# Designing a minibinder for a Pseudonocardiales nucleotidyltransferase domain protein

The target is a polymerase beta nucleotidyltransferase domain-containing protein from Pseudonocardiales, possibly just one domain of it.

Target sequence: MAARRKLVTVTPAELRERLSMEPAAAALRLAVLHGSRARADAAEGSDWDIGVLADDSPDLPALSATLTEILGTDEVDVVDLSRTSALLRYRAARDGIPLLERSPAEFQRFQLEAVQFWCDTESVIRSAHDDVLAALG

Starting binder: QRLSLFEELRAEFSRLRESVRSGSPSAEDEARALFRRLREAVRSSGAPASEEFAEIVQFFLEIFFAIIPV

Computed backbone of the complex, before any changes:
């Protein structure tokens, strides 16, 4: 009973509350739940995808250990959002559920920057693809 | 000045929403262009924290995400 309780009952709201009290999260500007669990289409065994931002490099191992303890599973993936792909940032901005914000609107600032980064990156890739297509035609 | 930028953006949002409803093939490019203007307005206003402004920005983001799937 106790071993399976955590796998079934932890909600994003409960995760927000628990994480806000953890010393490992004290230096974070933002923590975001993303991926299938943020979209509410996850299977029971799906990973918990957590993206974080900090002023300096976040301590990903410590955060992973903390989240493993809260969630009762090793299926946790913690990434530094400042070092991920434009696509991952865009999806985290679109689907994400903010778990922790050091100040109001941290998530919204992240969303604006992720969309901008996606637009800038995608425009460059599209322009290169168009140049190749024109050369072939 | 801030109210004027907000009114301009609201008008652009209305046109974008109509463009999407009509199935315009240029809706994605319009969304990108409008987003650049939104970001510039946010940066130049220096007033990111008002609840009203944050609600407008959030509404715009939701439209953008609906138009540009990835």

All structures and binding outcomes here are computed predictions, with no experimental measurement behind them.

## Binder helices 2 and 3

Round 1 swaps L38D into the starting design and severely impairs predicted binding. Binder L38, on helix 2, only grazes target L112, yet the variant cannot be placed reliably on the target. A charge may be costly in this nonpolar spot, or may disturb the binder's own fold.

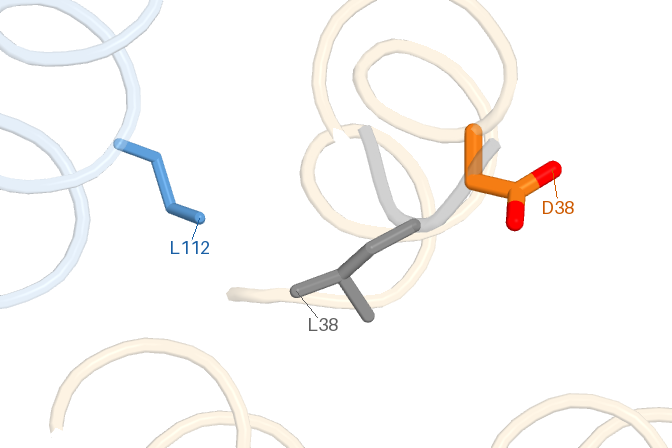
L38D laid onto the earlier pose near target L112, with the old side chain gray, the new one orange and target residues blue. The close-ups each come from a single predicted structure, whose polar contacts are dashed; some don't hold up in repeat predictions, and the text doesn't count them.

Following A54Q and V57A in round 2, modelled binding is essentially unchanged, so neither edit is kept. On helix 3, Q54 retains the backbone hydrogen bond to target Q108 and also rests against that residue. The smaller A57 still reaches target Q108 and L112.

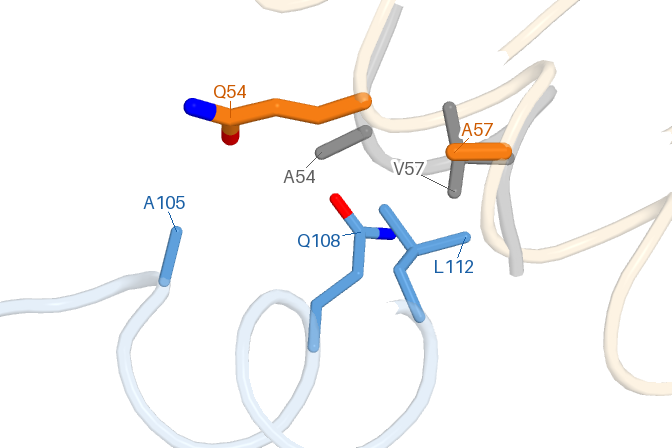
V57A and A54Q beside target A105, Q108 and L112.

In round 3's A54S and F64L variant, predicted recognition of the target is poorer. Binder F64 lies against target Y90, V115 and C119, and leucine may cover that patch less well. The variant's placement is uncertain, though, and the serine near target Q108 could share the blame.

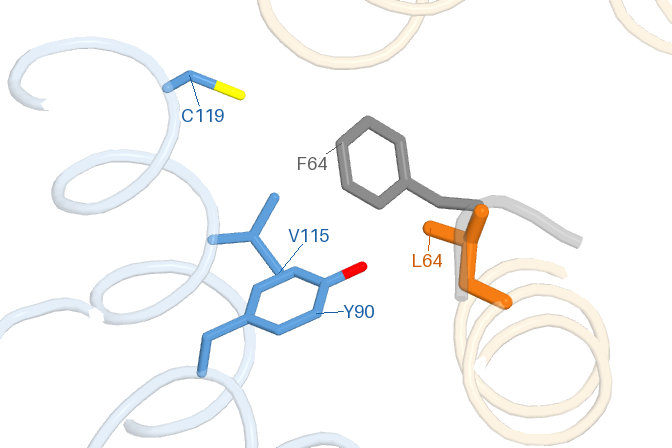
F64L overlaid on the earlier pose, with target Y90, V115 and C119.

In round 4, F35N and F53M render the binder less potent in the model. Binder F35 sits against target L112, V115 and Q116, whereas F53 has no consistent partner. Trading that F35 ring for a small amide is the likelier cause, but no dependable complex emerges to check.

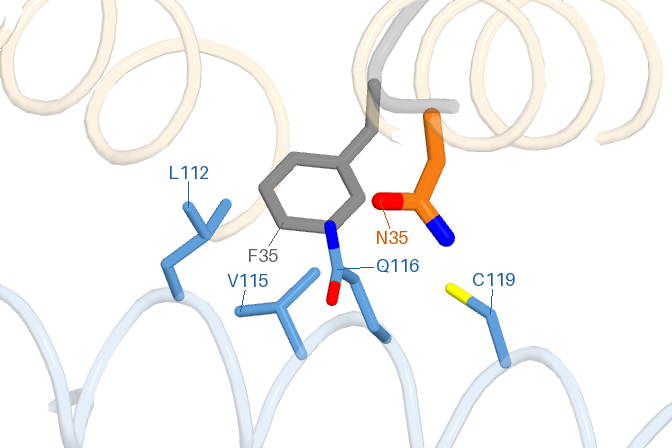
F35N with target L112, V115, Q116 and C119.

## The charged edge and the helix 3 face

Swapped in together for round 5, E28N, R32L, L61I and F65I sharply weaken predicted binding. The first two remove the charges that form salt bridges with target R126 and E122, respectively. The isoleucines reshape a nonpolar face, where binder L61 meets target Q111 and L112, and binder F65 meets target Y90, A93, R94 and V115. No clear binding mode survives, and the causes cannot be separated.

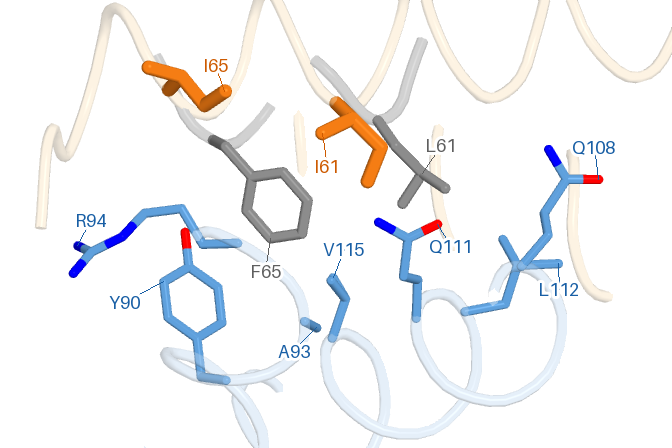
F65I and L61I overlaid on the earlier pose, near target Y90, R94, Q111 and L112.

Following E28Q, R32H, F65V and V70Y in round 6, the complex shows greatly impaired computed binding. Both salt-bridging side chains and the F65 ring are again replaced. Tyrosine also adds bulk at the binder's tip, where V70 nestles against target L87, Y90 and W118. Any of these could explain why docking becomes unreliable.

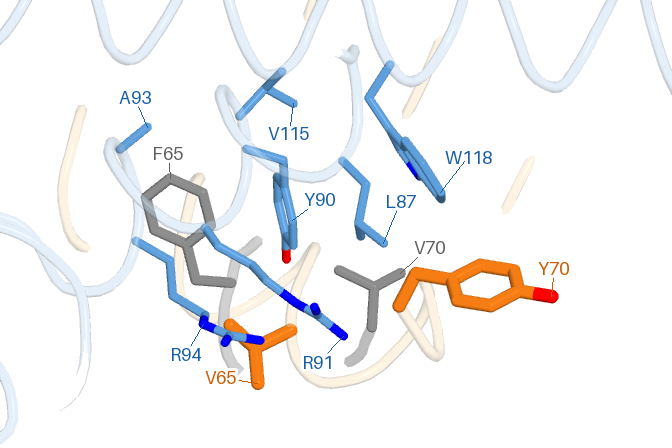
V70Y and F65V among target L87, Y90, R94 and W118.

In round 7's L61W variant, predicted recognition is far poorer. This edit alone leaves the binder without a convincing position, suggesting that the space beside target Q111 and L112 fits leucine but not a bulky indole.

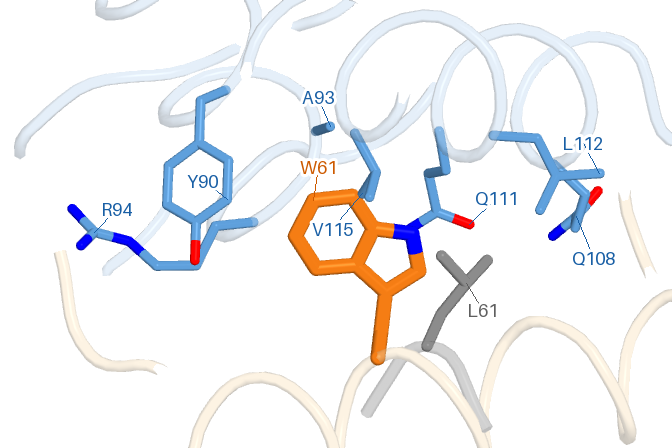
L61W near target Q108, Q111, L112 and V115.

Round 8's L61Q and P69W render the binder much less potent in the prediction. Glutamine puts a polar group into the leucine's packing site, while tryptophan replaces a tail proline that just brushes target R94. With the complex unresolved, either could be responsible. The starting design remains the current lead.

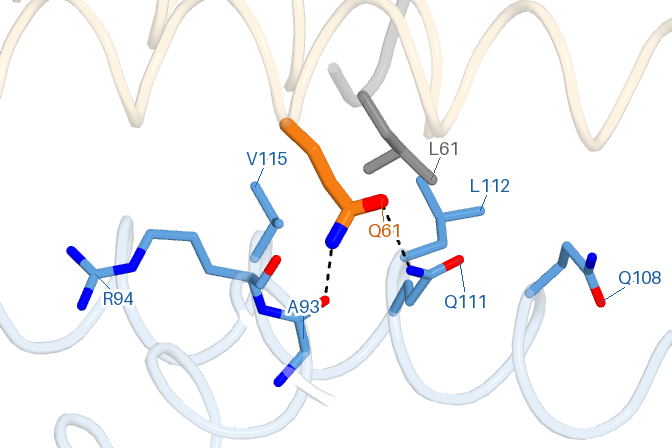
L61Q near target Q108, Q111, L112 and V115.

## Around target L112 and Q108

Swapped into the current lead in round 9, V42I and S44E boost predicted binding. On helix 2, V42 only skims target L112, while the longer I42 settles against it. Binder position 44 has no lasting target contact before or after. Extra nonpolar contact is a plausible explanation, though an indirect effect of E44 is possible. Both edits carry forward.

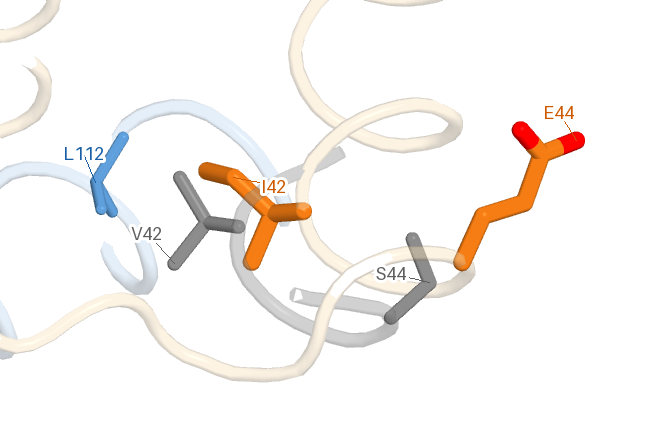
V42I and S44E with target L112.

Following R32A, A54S, Q58R and V70Q in round 10, modelled binding drops steeply. Alanine cannot keep the salt bridge to target E122, two edits alter the surface facing target Q108, and glutamine makes the tip polar beside target L87, Y90 and W118. The resulting complex is too uncertain to show which matters most.

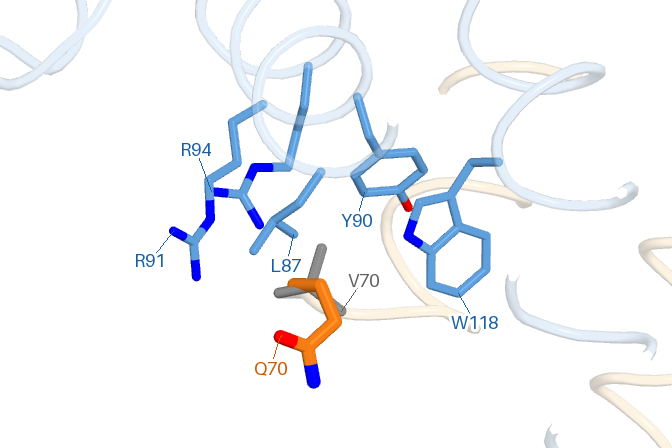
V70Q among target L87, Y90, R91, R94 and W118.

In round 11's A54Q variant, predicted recognition is about the same, and the edit is not kept. The hydrogen bond to target Q108 persists, as expected for a bond made through the backbone.

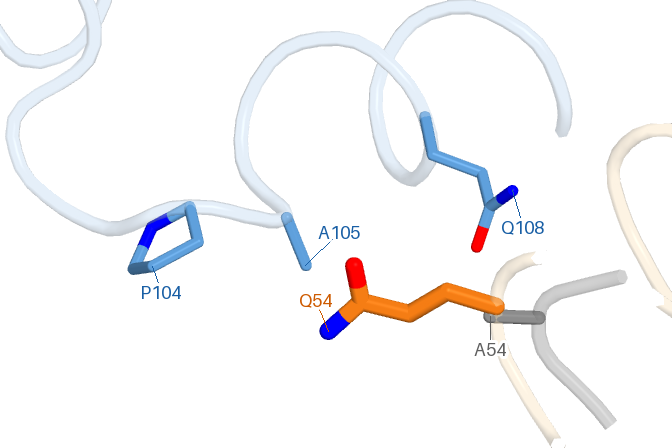
A54Q beside target P104, A105 and Q108.

In round 12, S19A, L38M, R39M and A54Q render the binder more potent in the model. On helix 2, R39 leans on target Q116, whereas M39 lies against target L112, which M38 also lightly touches. Binder A19, on helix 1, has no regular target contact, and Q54 keeps the backbone bond to target Q108. Elsewhere, binder I68 gains packing against target Y90. Flexible, nonpolar methionines plausibly suit target L112, but the gain belongs to the whole set, and all four edits join the current lead.

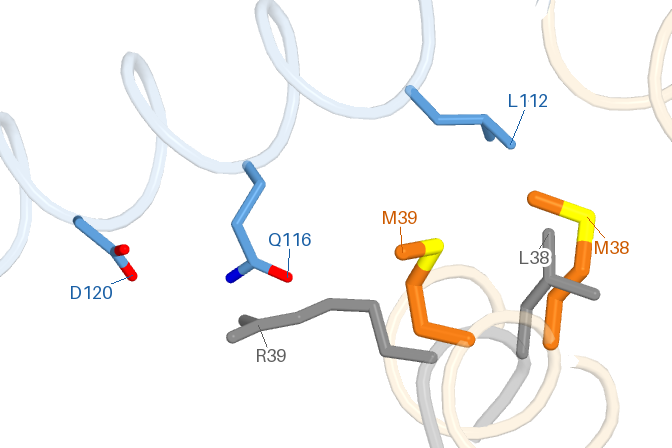
R39M and L38M near target L112, Q116 and D120.

## The patch around target Y90 and V115

Swapped into the current lead in round 13, F65V badly impairs predicted binding. Valine probably cannot span target Y90, A93, R94 and V115 as the ring does, and the model finds no trustworthy arrangement. Losing F65 may therefore have contributed in rounds 5 and 6 too.

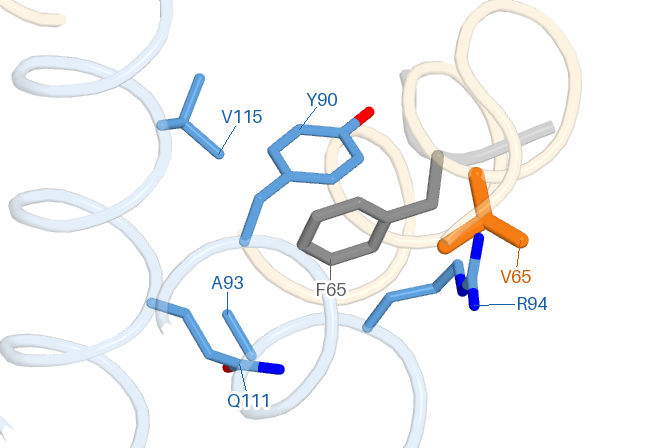
F65V overlaid on the earlier pose, with target Y90, A93, R94 and V115.

Following I42L, Q54D, L61R and F64I in round 14, computed binding is far weaker. Arginine brings charge into the packing site by target Q111 and L112, and F64I removes a ring from target Y90, V115 and C119. Earlier rounds make these the main suspects, but without a credible complex, the other two edits cannot be cleared.

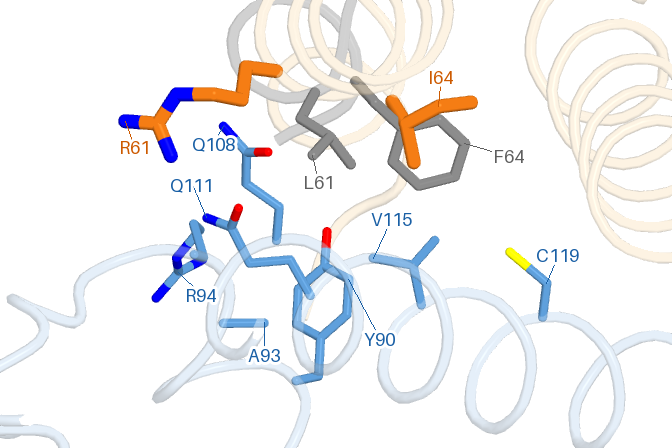
L61R and F64I near target Y90, Q111, V115 and C119.

## Along the target helix from Q116 to Q108

In round 15's M39V variant, predicted recognition is much poorer. Valine loses methionine's contact with target L112 and only brushes target Q116. Both arginine and methionine reach the target from here, so length seems important. Beta-branched valine may also suit the helix less well.

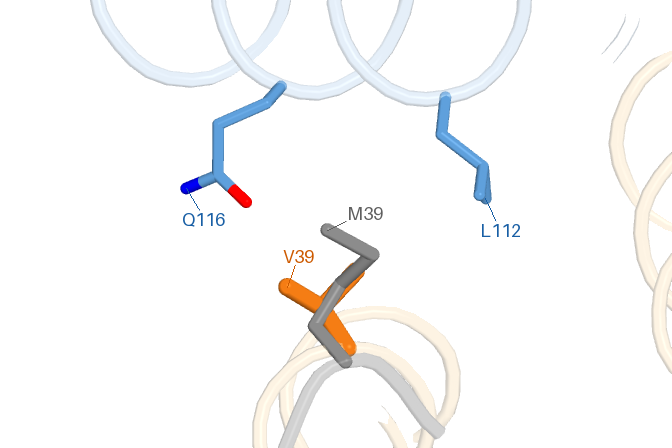
M39V with target L112 and Q116.

Round 16's F35Y and V57A render the binder far less potent in the prediction. The contacts do not explain this: both positions keep their partners, and binder Y35 even adds a hydrogen bond to the backbone of target L112. Since V57A is tolerated in round 2, burying the tyrosine hydroxyl may be the cost, although F35Y is not tested alone.

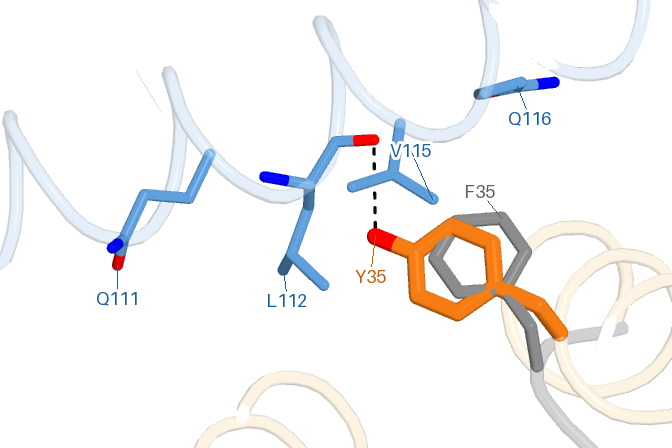
F35Y beside target Q111, L112, V115 and Q116.

Swapped into the current lead in round 17, Q54H boosts predicted binding and is kept. Histidine preserves the backbone hydrogen bond to target Q108 and adds one through its side chain. Its ring may present a polar atom in a way that alanine cannot and flexible glutamine does not.

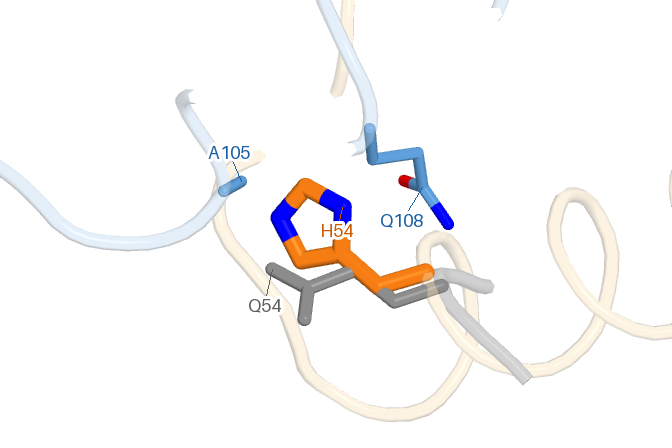
Q54H beside target A105 and Q108.

## The whole interface

The best design comes from round 17 and carries S19A, L38M, R39M, V42I, S44E and A54H relative to the start. It is predicted to bind far better than the starting binder, with a confidently modelled interface.

Final binder: QRLSLFEELRAEFSRLREAVRSGSPSAEDEARALFRRMMEAIRESGAPASEEFHEIVQFFLEIFFAIIPV

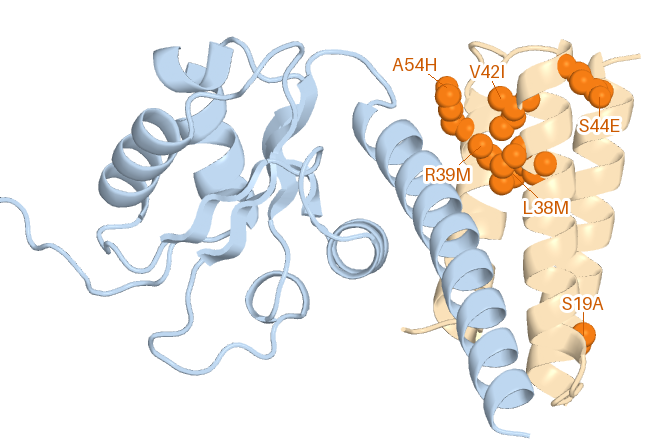
The final complex, with the target pale blue, the binder pale orange and side chains that differ from the start as orange spheres.

The predictions favor a closely fitted nonpolar face over target Y90, L112 and V115, carried by binder F35, L61, F64 and F65. Every variant that alters one of these fares worse, though only L61 and F65 are tested singly. Near target L112, they favor long, nonpolar methionine at binder position 39, with M38 and I42 arriving in successful combinations. Opposite target Q108, they favor a hydrogen-bonding histidine at position 54.

At the edges, the favored design keeps binder R32 paired with target E122, and binder V70 tucked against target L87, Y90 and W118, although evidence for both comes only from combined edits. The predictions argue against aspartate at binder position 38, valine at 39 or 65, and tryptophan at 61. More tentatively, they also disfavor polar groups at 35 or 61 and losing the ring at 64.